Interviewer: The chemical problem at this site is to cover a helical surface where aromatic and aliphatic side chains lie among charged ones. The target is a hemerythrin-like domain-containing protein from fabids: MVAKELGAEVSDSDFLFFHKAIRKELDALHRSAMAFATGKRTDIRPLLERYHFLRSIYKHHSNAEDEVIFPALDIRVKNVAQTYSLEHKGETNLFDHLFELLNSNAKDDESFLRELASCTGALQTSVSQHMAKEEEQLMT

The starting design is an 85-residue minibinder: DRDRDRDRARRKLARIARKLVRDIASFLGIDKSDFELDEDNLPEDFLAFLYRLSGTGTDFSESAAEFFRSFYAEFRAVEELLDEQ

The two are predicted to dock like this:
């Protein structure tokens, strides 16, 4: 039953479920950041928890692609692994910037609030566009 | 050797899955010692972790379940690619 629920109900081309979970969490992170930036929420801890969860799943999704998935595909689709691994590095910079922002001491500053909204939006756009390219090229 | 390449891919994925579980458990305060993701039993081990995650009162269980479904599906896809060699 347990293995059946994970395996049998999921198609062989379910690469999209990584991306579905990541898209959900990107959206939740952005909404949480907007609520904080507009003064609807004053507690940063829920936003920080969302960040850590998203960072964990995306980091290990990227690691699985770089270490296992892309090497296995490289014979079939030349140079794909290198291109997407470089994009993963660029996304790490956005995550690191957001982490530094979330741990700064100036959380009620107008500049901080603008940067928070901008950074979470840029992260959502960048990661979503990256995943869409993977879906278009690797899943057709 | 295809069997050796497949076993190596399985071990790498299991190692990555263990790191993911440890990261999530760490920031949520879940005892990590209960989770030894076995390359031969990944679906069952993922469900055990999801059960413990749901007990924390967080709302991450749905996203984690979707993520682990994908992780399992990629594991099977890699096995198929290696078997075609």
């Amino acid at each position: 039953m347990v293995a059946k629920e994970l395996g049998a109900e999921v198609s062989d081309s379910d690469f999209l479920f990584f991306h579905k979970a990541i898209r959900k969490e990107l959206d939740a992170l952005h909404r949480s950041a907007m609520a904080f930036a507009t003064g609807k929420r004053t507690d940063i801890r829920p936003l920080l928890e969302r960040y850590h969860f998203l960072r964990s799943i995306y980091k290990h999704h990227s690691n699985a692609e770089d270490e296992v998935i892309f090497p296995a595909l490289d014979i079939r689709v030349k140079n794909v692994a290198q291109t997407y691994s470089l994009e993963h590095k660029g996304e790490t910079n956005l995550f690191d910037h957001l982490f530094e922002l979330l741990n700064s001491n100036a959380k009620d500053d107008e500049s901080f609030l603008r940067e928070l909204a901008s950074c979470t939006g840029a992260l959502q756009t960048s990661v979503s566009q990256h995943m869409a390219k993977e879906e278009e090229q690797l899943m057709t | 050797d295809r069997d050796r390449d497949r076993d190596r891919a399985r071990r790498k994925l299991a190692r990555i899955a263990r790191k993911l579980v440890r990261d999530i458990a760490s920031f949520l305060g879940i005892d990590k010692s209960d989770f030894e993701l076995d390359e031969d039993n990944l679906p069952e081990d993922f469900l055990a972790f999801l059960y413990r995650l749901s007990g924390t009162g967080t709302d991450f269980s749905e996203s984690a379940a979707e993520f682990f479904r994908s992780f399992y599906a990629e594991f099977r896809a890699v096995e198929e690619l290696l078997d075609e060699q």

How do they meet?

Designer: Mainly through the binder's first and third helices. Every structure and outcome here is computed by scoring predicted interfaces, and none is measured.

Interviewer: What does K19S+F71L do to the binder?

Designer: The modelled interface improves, and this variant becomes the parent sequence. Ser19 only grazes target His60, which the lysine lay against, while Leu71 settles against target Phe18, which the phenylalanine hardly reached. Leucine may fit better, but either mutation could be responsible.

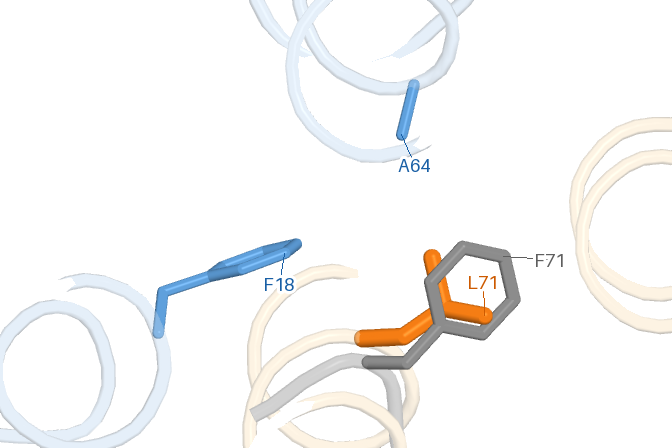
F71L beside target Phe18 and Ala64, with the old side chain gray, the new one orange and target residues blue. These views use one predicted model apiece and draw its polar contacts as dashes; a bond that most other predictions lack is treated as absent in the text.

Interviewer: And F60R+Q85L?

Designer: It is strongly disfavored by the calculation. Binder Phe60 lies across target Glu49, Arg50 and Phe53. Arginine keeps only Phe53 and brings its positive charge near Arg50, which probably outweighs Leu85's new contact with target Ile75.

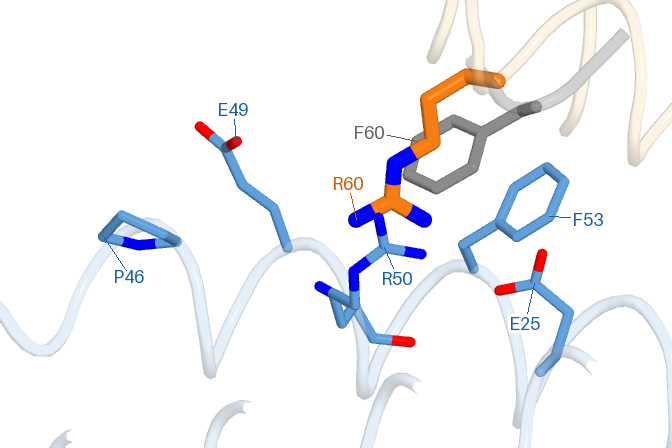
F60R with target Glu49, Arg50 and Phe53.

Interviewer: What about L13F+A65V?

Designer: That is inferior by the score. Binder Leu13 rests on target Val68, but the larger ring scarcely meets it, suggesting a poorer fit. Position 65 has no lasting target contact with either side chain.

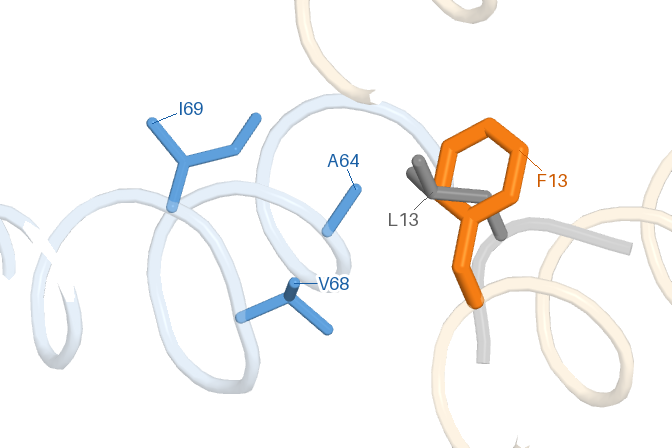
L13F with target Ala64, Val68 and Ile69.

Interviewer: How does L28I+P43S+F67Y fare?

Designer: The modelled interface deteriorates sharply, leaving no reliable placement of the binder. In the parent sequence, Leu28 and Pro43 only brush the target, whereas Phe67 sits among target Phe18, Ile57, His60 and His61. Without a trustworthy structure, the cause stays open.

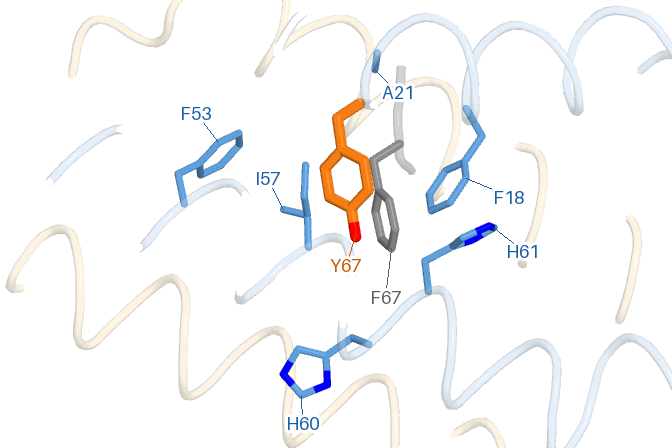
F67Y with target Phe18, Ile57, His60 and His61.

Interviewer: And L13K+I16A+F67H?

Designer: The calculation heavily disfavors it and again cannot place the binder with confidence. Leu13, Ile16 and Phe67 all supply nonpolar contact, Ile16 to target His60 and Ala64. Making them charged, smaller or more polar together plausibly removes too much.

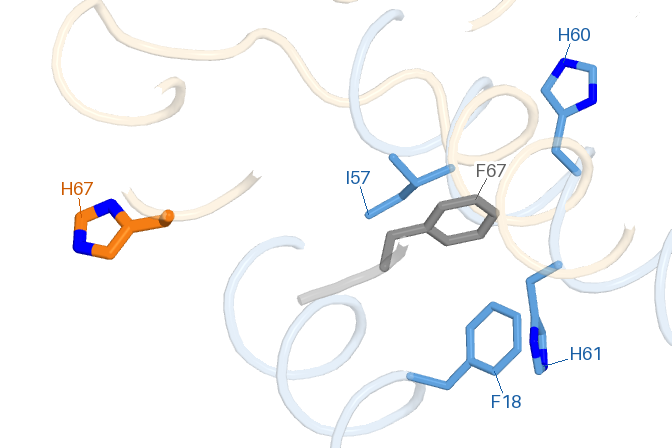
F67H, laid onto the parent sequence's pose, with target Phe18, Ile57, His60 and His61.

Interviewer: What happens with A64S+E84L?

Designer: It is far inferior by the score. Binder Ser64 largely loses alanine's contact with target Phe53. Leu84 still touches target Arg76 but cannot form glutamate's salt bridge. Either loss could matter.

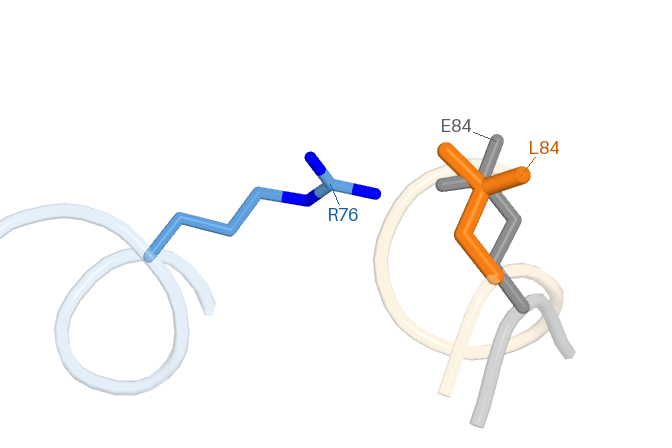
E84L with target Arg76.

Interviewer: Take L50A+E74L+E80R.

Designer: This is favored by the calculation, and all three mutations enter the parent sequence. Binder Glu74 sat among nonpolar residues and near target Glu65, a like charge. Leucine removes that charge and keeps contact with target Phe18 and Ile69. It is the likeliest contributor, since positions 50 and 80 make no persistent target contact, though it is not tested alone.

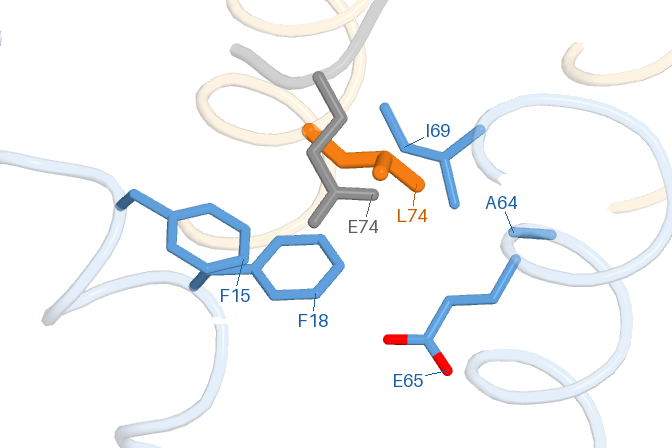
E74L with target Phe15, Phe18, Glu65 and Ile69.

Interviewer: What comes of L47E+S63T?

Designer: The modelled interface deteriorates. Binder Thr63 keeps serine's hydrogen bonds to target Lys24 and Glu25, and position 47 stays clear of the target. These contacts do not explain the decline.

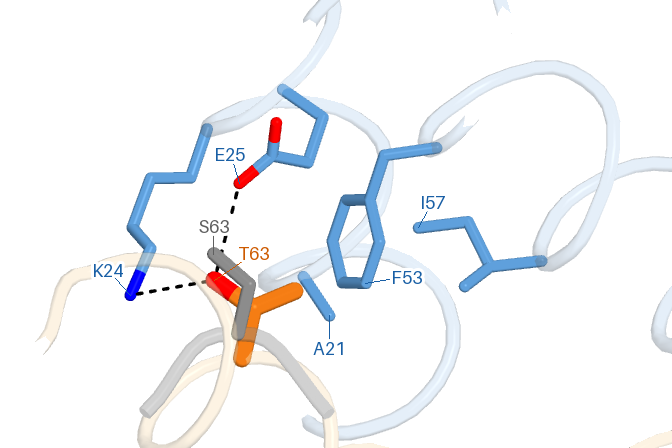
S63T with target Lys24, Glu25 and Phe53.

Interviewer: And L13D+L47F?

Designer: By the score, it is much inferior. Phe47 gains target Ala3 and Leu6, but Asp13 puts a charge near nonpolar target Val68, and binder Ile16 loses target His60 and Asn63. The aspartate may unsettle the first helix.

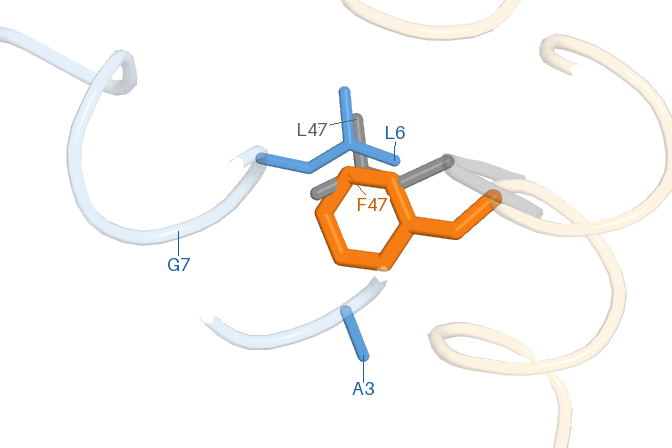
L47F with target Ala3, Leu6 and Gly7.

Interviewer: How about F60L+A64V?

Designer: The calculation disfavors it. Both new side chains touch target Phe53, but Leu60 no longer covers target Arg50. The binder shifts, and its Asp59 loses a salt bridge to that arginine. Removing the ring while enlarging its neighbor may spoil the fit.

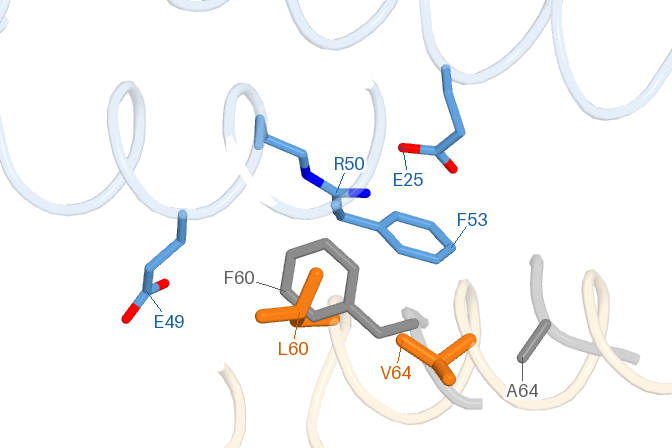
F60L+A64V with target Glu49, Arg50 and Phe53.

Interviewer: What does Y51L+L74F+L81P give?

Designer: The modelled interface deteriorates greatly, and the binder moves. Phe74 gives up leucine's contacts with target Phe18 and Ile69, while Pro81 loses target Ala72, Leu73 and Arg76. Proline lacks a backbone NH and may also disrupt the third helix. Position 51 remains away from the target.

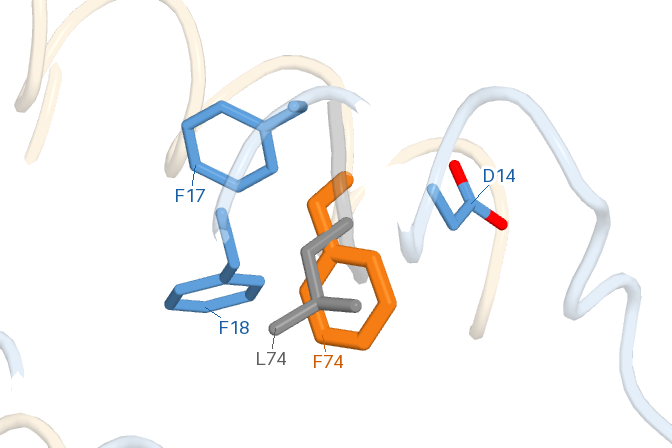
L74F with target Asp14, Phe17 and Phe18, the old binder laid onto the new pose.

Interviewer: And I24L+A77V?

Designer: It is superior by the score and becomes the parent sequence. Binder Leu24 keeps target Phe53 and adds Ser56. Val77 reaches target Phe15 and Ile69, where alanine just skimmed the latter. Both appear to fill space better, so they share the possible credit.

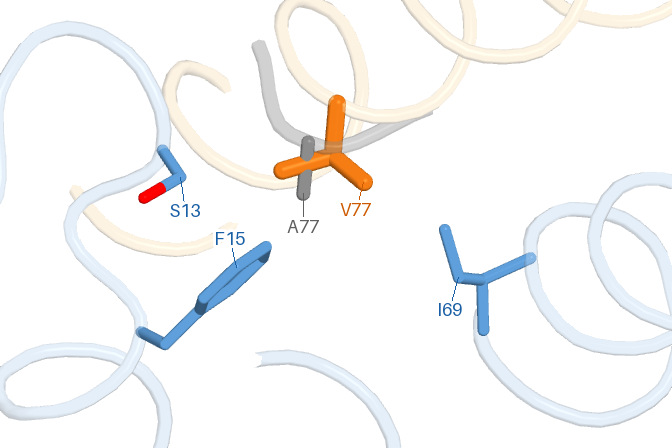
A77V with target Ser13, Phe15 and Ile69.

Interviewer: What about A9V+E62S?

Designer: The score is essentially unchanged, so the parent sequence stays. Val9, like alanine, only grazes target Val68, and Ser62 drops a faint contact with target Lys24. Both positions seem peripheral.

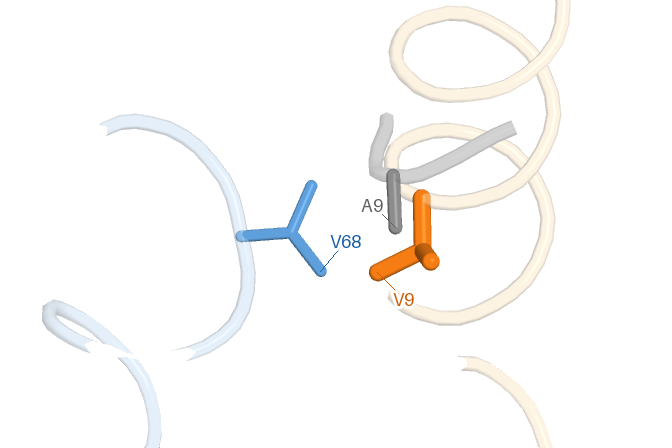
A9V with target Val68.

Interviewer: How does V78E+R80I do?

Designer: It is disfavored by the calculation. Binder position 78 trades contact with target Ile69 for Val68, bringing a carboxylate to a nonpolar patch, which is probably costly. Position 80 is marginal before and after.

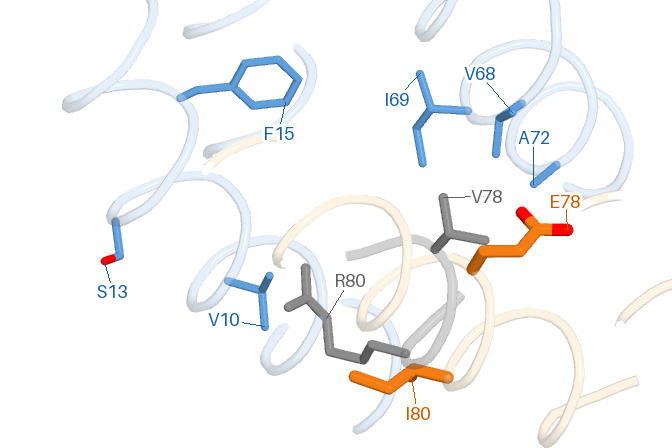
V78E+R80I with target Val10, Phe15, Val68 and Ile69.

Interviewer: And R15H+L71T?

Designer: That variant is inferior by the score. Shorter, mostly neutral His15 loses arginine's salt bridge to target Glu67. Thr71 makes no lasting target contact, and nearby binder Leu74 loses target Ala64 and Val68, so weaker packing may contribute too.

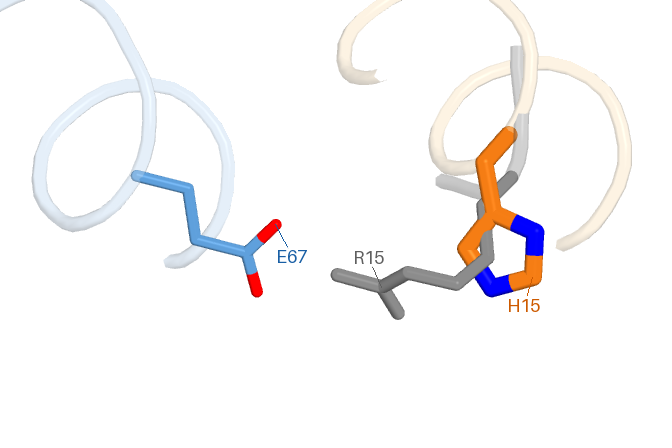
R15H with target Glu67.

Interviewer: What follows from R15M+F60S+F67L?

Designer: The modelled interface deteriorates severely, with the binder displaced. Met15 cannot pair with target Glu67, and Ser60 retains only a trace of contact with target Phe53. Leu67 moves from target His60 and His61 to Phe18 and Ile57. The losses probably add up.

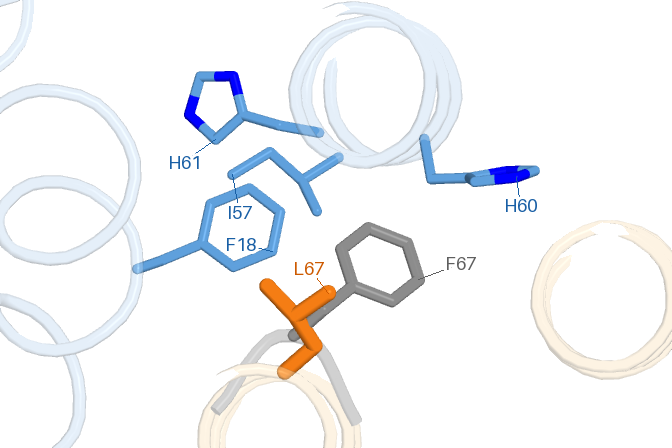
F67L with target Phe18, Ile57, His60 and His61.

Interviewer: And L13K+F60I+F67Y?

Designer: The calculation strongly disfavors it. Lys13 still meets target Val68, but Ile60 loses target Glu49. Tyr67 leaves the target histidines to hydrogen-bond with the backbone of target Ile57, and binder Ile16 and Ser19 lose target His60. No single mutation can be blamed.

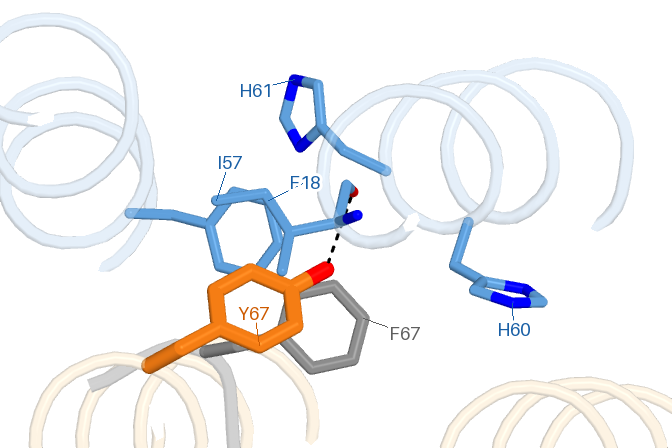
F67Y with target Phe18, Ile57, His60 and His61.

Interviewer: What about E62D+F67Y?

Designer: The modelled interface holds about level, and neither mutation is kept. Asp62, like glutamate, hardly reaches target Lys24. Tyr67 lies against target Ile57 and His61 and hydrogen-bonds to the latter. Tyrosine can apparently be accommodated, so the earlier variants containing it may have suffered from their other mutations.

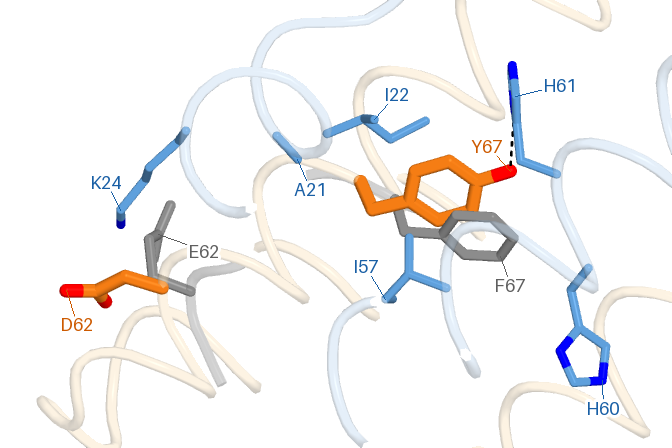
E62D+F67Y with target Lys24, Ile57, His60 and His61.

Interviewer: Which design comes out best overall?

Designer: The one carrying K19S+I24L+L50A+F71L+E74L+A77V+E80R. It is far superior to the start by the score, with a confidently predicted interface, although real binding remains unknown. Its sequence is: DRDRDRDRARRKLARIARSLVRDLASFLGIDKSDFELDEDNLPEDFLAFAYRLSGTGTDFSESAAEFFRSLYALFRVVERLLDEQ

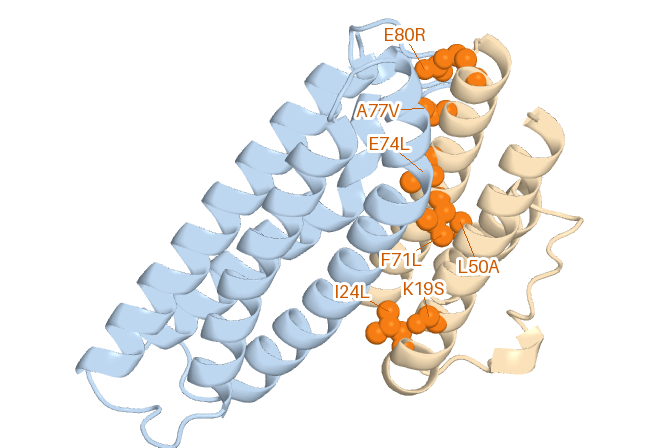
The final complex, with the target pale blue, the binder pale orange and side chains that differ from the start as orange spheres.

Interviewer: What does this target want from a binder?

Designer: The predictions favor closely fitted nonpolar side chains on two helices. On the third, Leu74, Val77, Val78 and Leu81 cover the target's Phe15, Phe18, Val68, Ile69, Ala72 and Leu73. Binder Phe60 and small Ala64 meet target Phe53, and phenylalanine, or possibly tyrosine, at binder position 67 faces target His61. On the first helix, Leu13, Ile16, Leu20 and Leu24 follow the target from Val68 to Phe53.

Around that core, the predictions favor complementary polar groups: binder Arg15 with target Glu67, binder Asp59 with target Lys24 and Arg50, binder Ser63 with target Lys24 and Glu25, and binder Glu84 with target Arg76.

They argue against replacing the binder's Phe60, putting charge at positions 13, 74 or 78, enlarging Leu13 or Leu74 to phenylalanine, placing proline in the third helix, or giving up the outer salt bridges. Because every variant combines mutations, each of these preferences is an inference.